Researcher: The target is a bacterial DUF4926 domain-containing protein, with the sequence: MAPLFESGKTYTFYFSQEHGDTSITGLVVSYESPLVKIETEGLTRIINCSSAYFVEAVAKKEDEDLEGEVSD

The starting antibody Fv is: VH: EVQLVESGGGLVQPGGSLRLSCAASGFTFSSAWMHWVRQAPGKGLEWVAYIYTLVDETYYADSVKGRFTISADTSKNTAYLQMNSLRAEDTAVYYCARFSLDVLPGEEYENYWGQGTLVTVSS VL: DIQMTQSPSSLSASVGDRVTITCRASQSIRFLLAWYQQKPGKAPKLLIYSASNLQSGVPSRFSGSRSGTDFTLTISSLQPEDFATYYCQQLIYGEPYTFGQGTKVEIK

The two are predicted to dock like this:
Amino acid sequence: MAPLFESGKTYTFYFSQEHGDTSITGLVVSYESPLVKIETEGLTRIINCSSAYFVEAVAKKEDEDLEGEVSD
Amino acid sequence: EVQLVESGGGLVQPGGSLRLSCAASGFTFSSAWMHWVRQAPGKGLEWVAYIYTLVDETYYADSVKGRFTISADTSKNTAYLQMNSLRAEDTAVYYCARFSLDVLPGEEYENYWGQGTLVTVSS
Amino acid sequence: DIQMTQSPSSLSASVGDRVTITCRASQSIRFLLAWYQQKPGKAPKLLIYSASNLQSGVPSRFSGSRSGTDFTLTISSLQPEDFATYYCQQLIYGEPYTFGQGTKVEIK
């Protein structure tokens, strides 16, 4: 049973706002739906994933599934 | 004031090794995205690798994967690039850089580069 | 990997001209594109981040725009100090942070 957000994993959070799009990339510390706590560049931030501006969160792709590396 | 100072460049033979250093100051190094970017003489910019120092997450360009290792020592505020199995095409100026990945209200967008250090791979 | 196709590779223009440089991404990079200026013997200098945001201290004659995967840097009135090489870079997390091949801007 996989959690929605994995603690200790880095995600990029995308938002779409009236004057432009933004993103935040950080390490997920904890998750209490719909709030996720992240560490980014020396700051702790809490993101509301139910916000009307929230678009999605994307984790880094896994690039290893055998001894050899496979991109994408 | 943010400063990034590269060192460790020089002349090395093909197949040799070299370690570059990037001494950093003026920001929180223990939770930073640090990059190496290189530029061959007369050529364009090529991204090489990053490290996220909080968790030692690393990522490499395909051209250097398996030969180069990026690392950081947060007690010394220093990032490193260990370059093994060097080839002539690795000849370049190597820049250390710090890029902000976030754009948030009220926050300064960080984009800082060192002066570069020249690595020449030649017989 | 995401390829960044930058055009033109070089151009000549006069002081006061409007200059346009483009980058096309091989796949969606959303808004995550930066524009840099580089003068000989110097590190790159950031001009534009997130496709259209002007970096602090950069003259307002520089602007950036996006249409899908096509990105444009515009210099509205070229100045003598704008003689340089310009690069785009995509910044999608989880991908190599690839640059375009550069555009050399020369003054006629």

Modeller: Every structure and outcome here is a prediction, and no binding has been measured.

Researcher: The first trial puts aspartate in place of light Gly94, numbering sequentially along each chain. This CDR-L3 glycine only grazes target Lys60. Tell me plainly, is that predicted to help or harm binding?

Modeller: It helps, and becomes the incumbent. Asp94 forms a salt bridge with target Lys60, hydrogen bonds to Lys61 and lies against both. Heavy Thr58 and Tyr59 lose hold of Lys60, but an acid beside two lysines probably more than compensates.

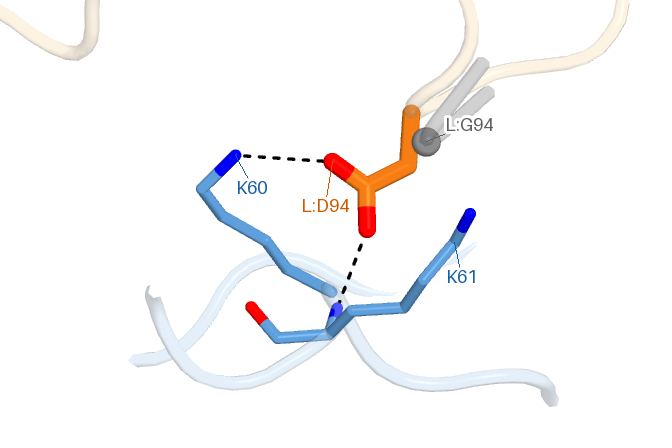
Aspartate in place of light Gly94 near target Lys60 and Lys61, with the old side chain gray, the new orange and target residues blue. Each close-up shows one of several predicted models, with close polar atoms joined by dashes; the text follows the consensus of the predictions, so the two can differ.

Researcher: Next is glycine in place of heavy Glu57 in CDR-H2, which hydrogen bonds to target Thr10 and forms a salt bridge with Lys60. Is predicted binding worse than the incumbent's?

Modeller: Yes, far worse. No reliable binding arrangement emerges. Glycine can supply neither side-chain interaction and makes the loop more flexible, so the glutamate looks like an anchor.

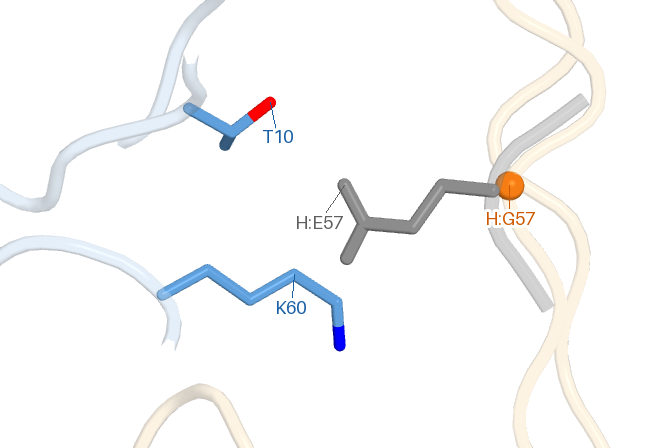
Glycine in place of heavy Glu57, with target Thr10 and Lys60.

Researcher: Now take serine in place of heavy Leu104, glutamate in place of light Arg30 and asparagine in place of light Phe31. Leu104 rests on target Ile24, Arg30 on Tyr14 while pairing with Glu56, and Phe31 on Tyr14, Asp21 and Thr22. Does the modelled complex tighten or loosen?

Modeller: It loosens greatly, and the antibody docks differently. Ser104 meets target Phe15 and the Asn48 backbone, Glu30 meets Leu43 and Arg45, and Asn31 has no stable partner. Losing hydrophobic side chains while reversing a charge plausibly undoes the original fit, though I can't apportion blame.

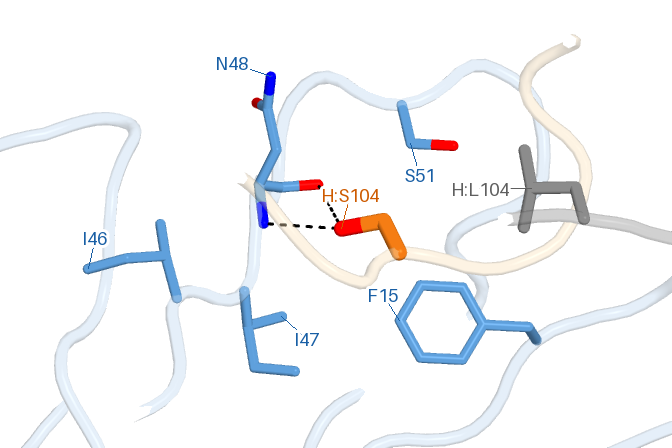
Serine in place of heavy Leu104, the old binder overlaid on the new pose, with target Phe15, Ile46 and Asn48.

Researcher: Heavy Ser100 in CDR-H3 hydrogen bonds to target Glu41. Does phenylalanine in place of Ser100 help or harm predicted binding?

Modeller: It harms. The ring lies against Glu41 but cannot donate that hydrogen bond, probably a poor exchange beside a carboxylate.

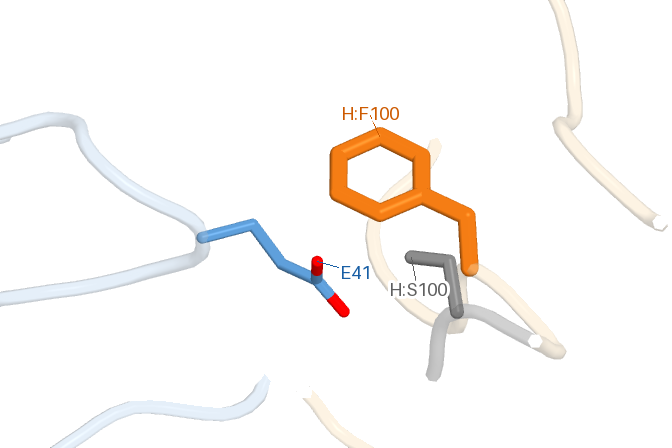
Phenylalanine in place of heavy Ser100, with target Glu41.

Researcher: Consider arginine in place of both heavy Ser100 and Leu104, with proline in place of light Asp94. Those residues engage target Glu41, Ile24 and the Lys60–Lys61 pair, respectively. Is this variant expected to bind worse?

Modeller: Yes, it is. Both arginines end up near target Arg45, where repulsion is likely. Pro94 still touches the lysines but loses the salt bridge and hydrogen bonds. Any of these could contribute.

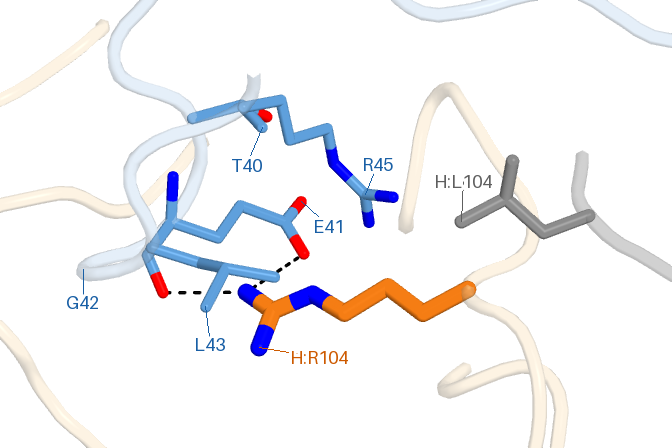
Arginine in place of heavy Leu104, the old binder overlaid on the new pose, with target Glu41, Leu43 and Arg45.

Researcher: Then comes lysine in place of heavy Ser100, tyrosine in place of light Phe31 and histidine in place of light Tyr93. Ser100 bonds to target Glu41, Phe31 covers Tyr14, Asp21 and Thr22, and Tyr93 sits against Thr10, Thr25 and Lys60. Is the computed complex tighter or looser?

Modeller: Much looser. The prediction settles on no dependable placement, so there are no contacts to identify which substitution is responsible.

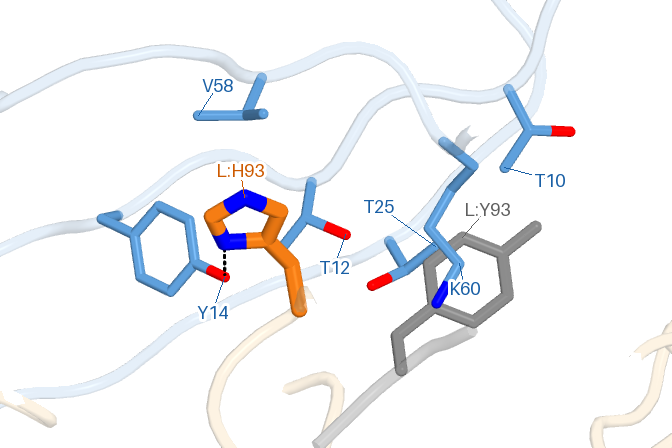
Histidine in place of light Tyr93, with target Thr10, Thr25 and Lys60.

Researcher: What about tryptophan in place of light Tyr93 alone, the CDR-L3 ring against those threonines and Lys60? Is it predicted to help or harm?

Modeller: It harms. Trp93 keeps those neighbours and also reaches target Tyr11, Thr12 and Ala59. The contacts don't explain the decline, but touching more of the target is evidently no guarantee of improvement.

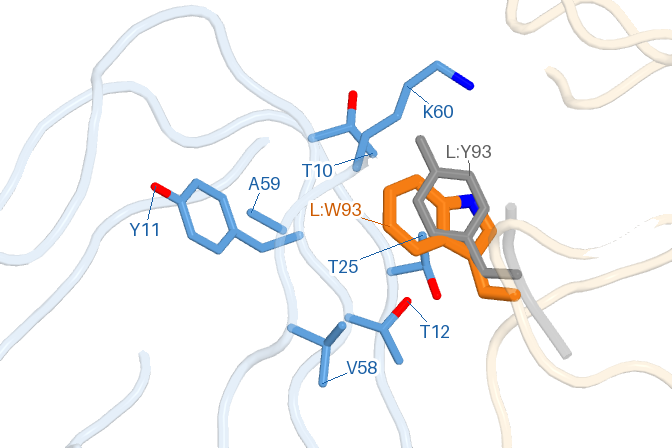
Tryptophan in place of light Tyr93, with target Thr10, Tyr11, Thr12, Thr25, Ala59 and Lys60.

Researcher: And with glycine in place of light Tyr93, removing that ring altogether, is modelled binding worse than the incumbent's?

Modeller: Yes, it is worse. Gly93 offers only a backbone hydrogen bond to target Lys60, and both heavy Glu57 and light Asp94 lose their salt bridges to that lysine. Tyrosine may be the right shape to cover the threonines while positioning Lys60 for the acids.

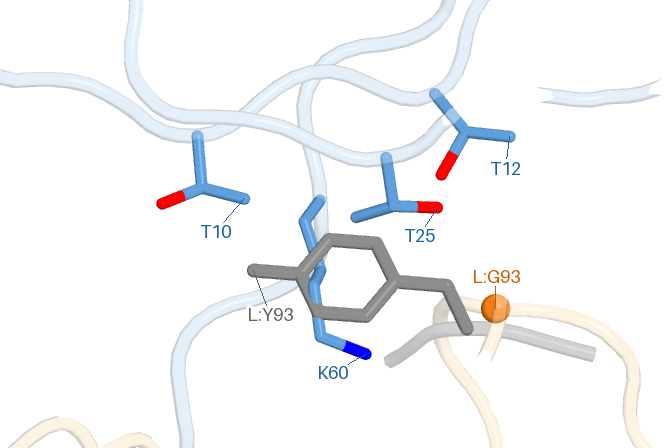
Glycine in place of light Tyr93, with target Thr10, Thr25 and Lys60.

Researcher: Heavy Tyr50 in CDR-H2 just brushes target Lys60. In the model, does tryptophan in place of Tyr50 tighten or loosen the complex?

Modeller: It loosens it severely, leaving no trustworthy pose. So faint a contact can't explain that. Perhaps the larger ring crowds neighbouring antibody loops.

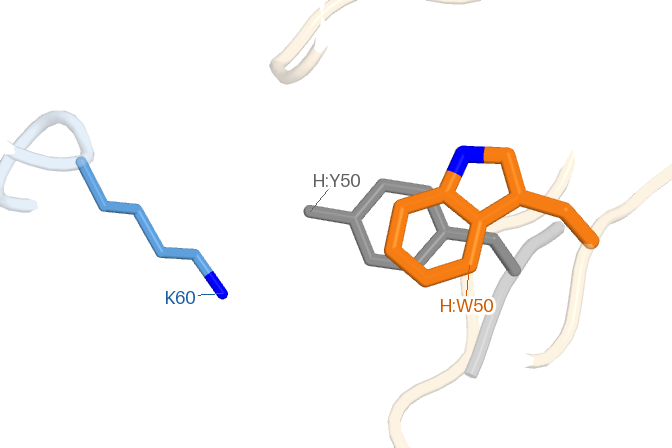
Tryptophan in place of heavy Tyr50, with target Lys60.

Researcher: Heavy Asp102 in CDR-H3 lies on target Ile24 and hydrogen bonds to the Thr25 backbone. Does valine in place of Asp102 help or harm predicted binding?

Modeller: It helps, and joins Asp94 in the incumbent. Val102 nestles against target Ile24, Thr40 and Glu41. Heavy Leu101 gains backbone hydrogen bonds to Thr25 and Glu41, although heavy Glu107 loses its salt bridge to Arg45. Valine probably suits the hydrophobic isoleucine, and it removes a negative charge that sits near Glu41 in the starting design.

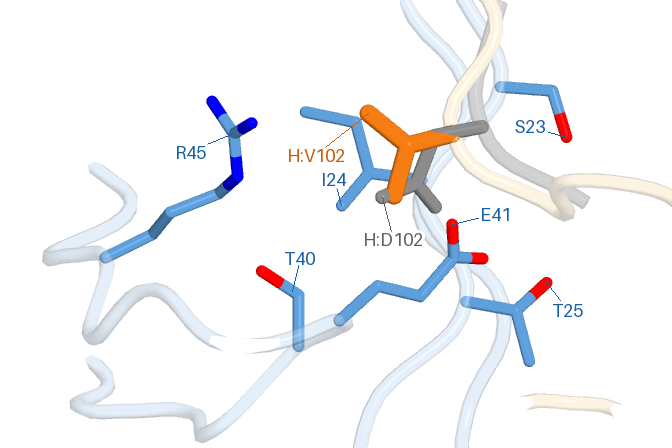
Valine in place of heavy Asp102, with target Ile24, Thr25, Thr40 and Glu41.

Researcher: Now glutamate in place of light Tyr93, the ring on target Thr10, Thr25 and Lys60. Is predicted binding worse?

Modeller: Yes, far worse. Glu93 doesn't pair with Lys60, but hydrogen bonds to target Tyr14 and touches Val58. As with tryptophan and glycine, the position seems to need tyrosine's particular fit, which a charge cannot replace.

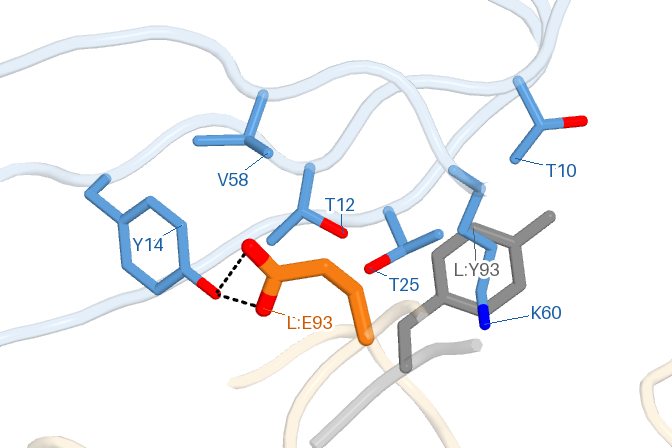
Glutamate in place of light Tyr93, with target Thr10, Tyr14, Thr25, Val58 and Lys60.

Researcher: Take phenylalanine in place of heavy Tyr52, leucine in place of heavy Pro105 and arginine in place of light Asn53. Tyr52 hydrogen bonds to the target Glu39 backbone, Pro105 lies along His19 to Thr22, and Asn53 in CDR-L2 has no lasting contact. Does the modelled complex tighten or loosen?

Modeller: It tightens, and all three enter the incumbent. Leu105 reaches target Gln17 while keeping His19, Gly20 and Thr22, and Arg53 hydrogen bonds to the His19 backbone. Phe52 gives up its hydrogen bond and only skims the target, while heavy Leu54 gains contact with Glu39. A better grip around His19 is a plausible reason, but no substitution is isolated.

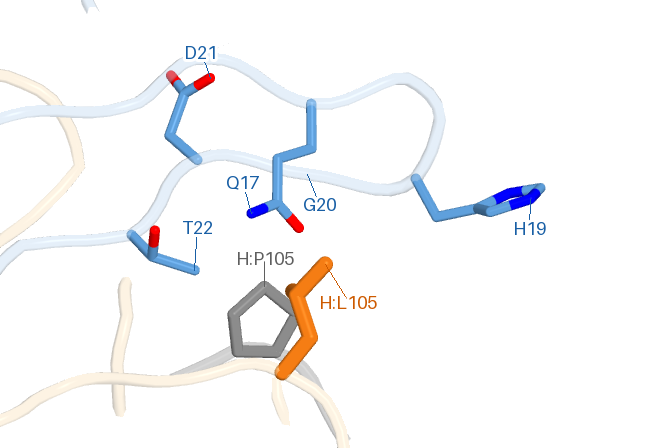
Leucine in place of heavy Pro105, with target Gln17 and His19 to Thr22.

Researcher: Next is phenylalanine in place of heavy Trp33, proline in place of heavy Leu105 and glycine in place of light Asp94. Trp33 in CDR-H1 spans target Thr10, Thr25 and Glu41, Leu105 covers the His19 region, and Asp94 holds both lysines. Is that predicted to help or harm?

Modeller: It harms. Phe33 keeps only target Thr25, Pro105 only Thr22, and Gly94 scarcely reaches Lys60. Reverting Asp94 probably costs something, given the first trial, but the separate effect of Phe33 is unknown.

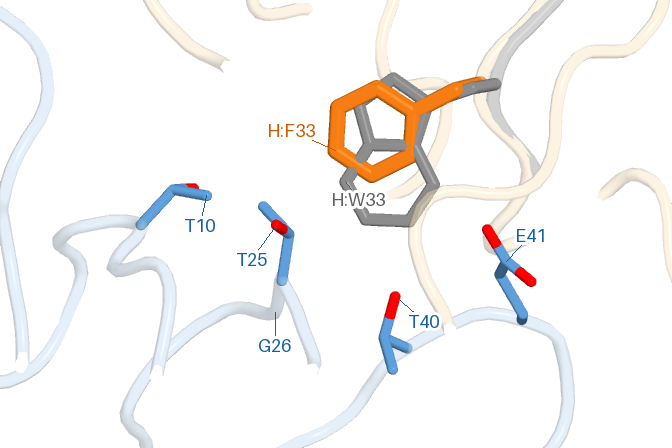
Phenylalanine in place of heavy Trp33, with target Thr10, Thr25 and Glu41.

Researcher: Heavy Val55 in CDR-H2 rests on target Leu27. With isoleucine in place of Val55, is expected binding worse?

Modeller: No, it is about equivalent, so the incumbent stays. Ile55 rests on the same leucine, which apparently accepts either branched hydrophobic side chain.

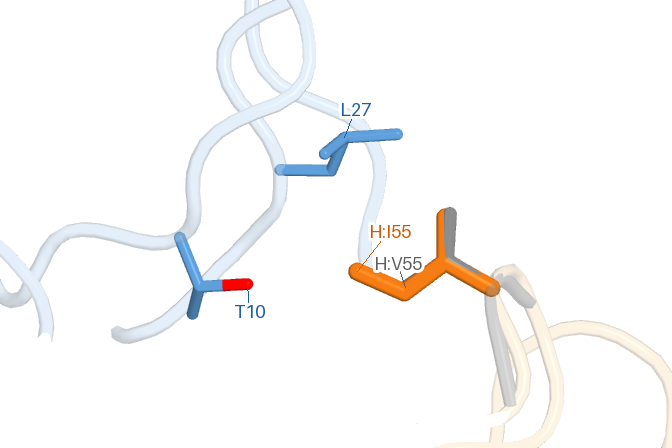
Isoleucine in place of heavy Val55, with target Thr10 and Leu27.

Researcher: Consider proline in place of heavy Leu105, aspartate in place of light Leu32 and glycine in place of light Asp94. Leu105 and Asp94 hold the His19 region and the lysines, while Leu32 in CDR-L1 lightly touches target Tyr14 and Ser23. Is the computed complex tighter or looser?

Modeller: Looser. Asp32 hydrogen bonds to target Tyr14, but Pro105 retains only Thr22, Gly94 hardly meets the lysines, and light Arg53 lets go of His19. Both trials with these two reversions decline, which casts suspicion on them and leaves Asp32 unjudged.

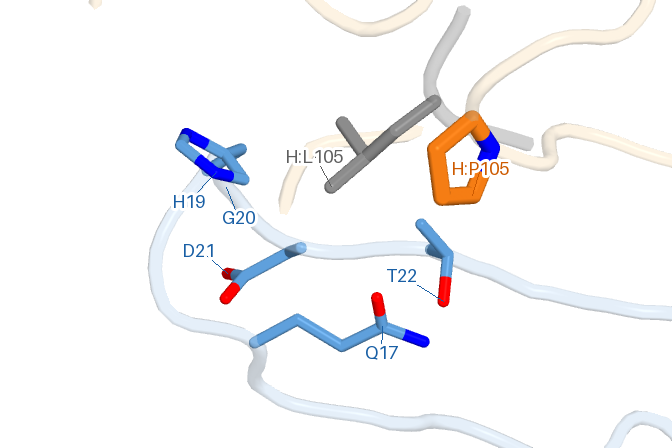
Proline in place of heavy Leu105, with target Gln17 and His19 to Thr22.

Researcher: Heavy Asp56 in CDR-H2 has no consistent target partner. Does serine in place of Asp56 help or harm predicted binding?

Modeller: Neither, really, and the incumbent stands. Ser56 merely grazes target Glu69, so this position probably contributes little.

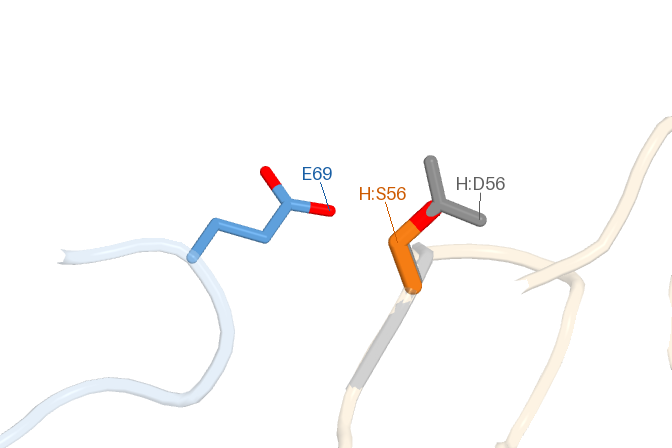
Serine in place of heavy Asp56, with target Glu69.

Researcher: Which design comes out best overall?

Modeller: The one carrying heavy Phe52, Val102 and Leu105 with light Arg53 and Asp94. It is predicted to bind far better than the start, with a confidently modelled interface. Its sequence is: VH: EVQLVESGGGLVQPGGSLRLSCAASGFTFSSAWMHWVRQAPGKGLEWVAYIFTLVDETYYADSVKGRFTISADTSKNTAYLQMNSLRAEDTAVYYCARFSLVVLLGEEYENYWGQGTLVTVSS VL: DIQMTQSPSSLSASVGDRVTITCRASQSIRFLLAWYQQKPGKAPKLLIYSASRLQSGVPSRFSGSRSGTDFTLTISSLQPEDFATYYCQQLIYDEPYTFGQGTKVEIK

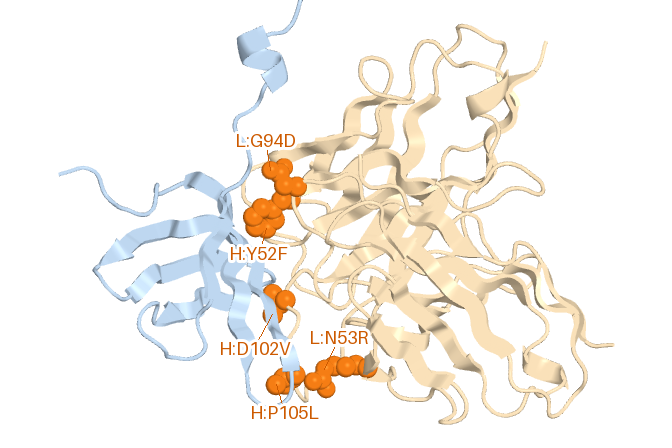
The final complex, target pale blue and binder pale orange, with side chains that differ from the start as orange spheres.

Researcher: So what does this target want from a binder?

Modeller: The predictions favor acids at heavy 57 and light 94 around target Lys60 and Lys61, with tyrosine at light 93 against Thr10 and Thr25. CDR-H3 does best running along target Ser23 to Thr25 through backbone hydrogen bonds, with hydrophobic Val102 and Leu104 on Ile24. Target Glu41 is met by heavy Arg98 and a small hydrogen-bond donor at heavy 100, and Leu27 by a branched hydrophobic residue at heavy 55.

Heavy Trp33 and Leu105 and light Arg30, Phe31 and Arg53 also look worth keeping, though they are only changed in combinations. The predictions argue against stripping heavy Glu57, replacing light Tyr93, adding bulk at heavy 50 or 100 and, more tentatively, placing positive charge near target Arg45.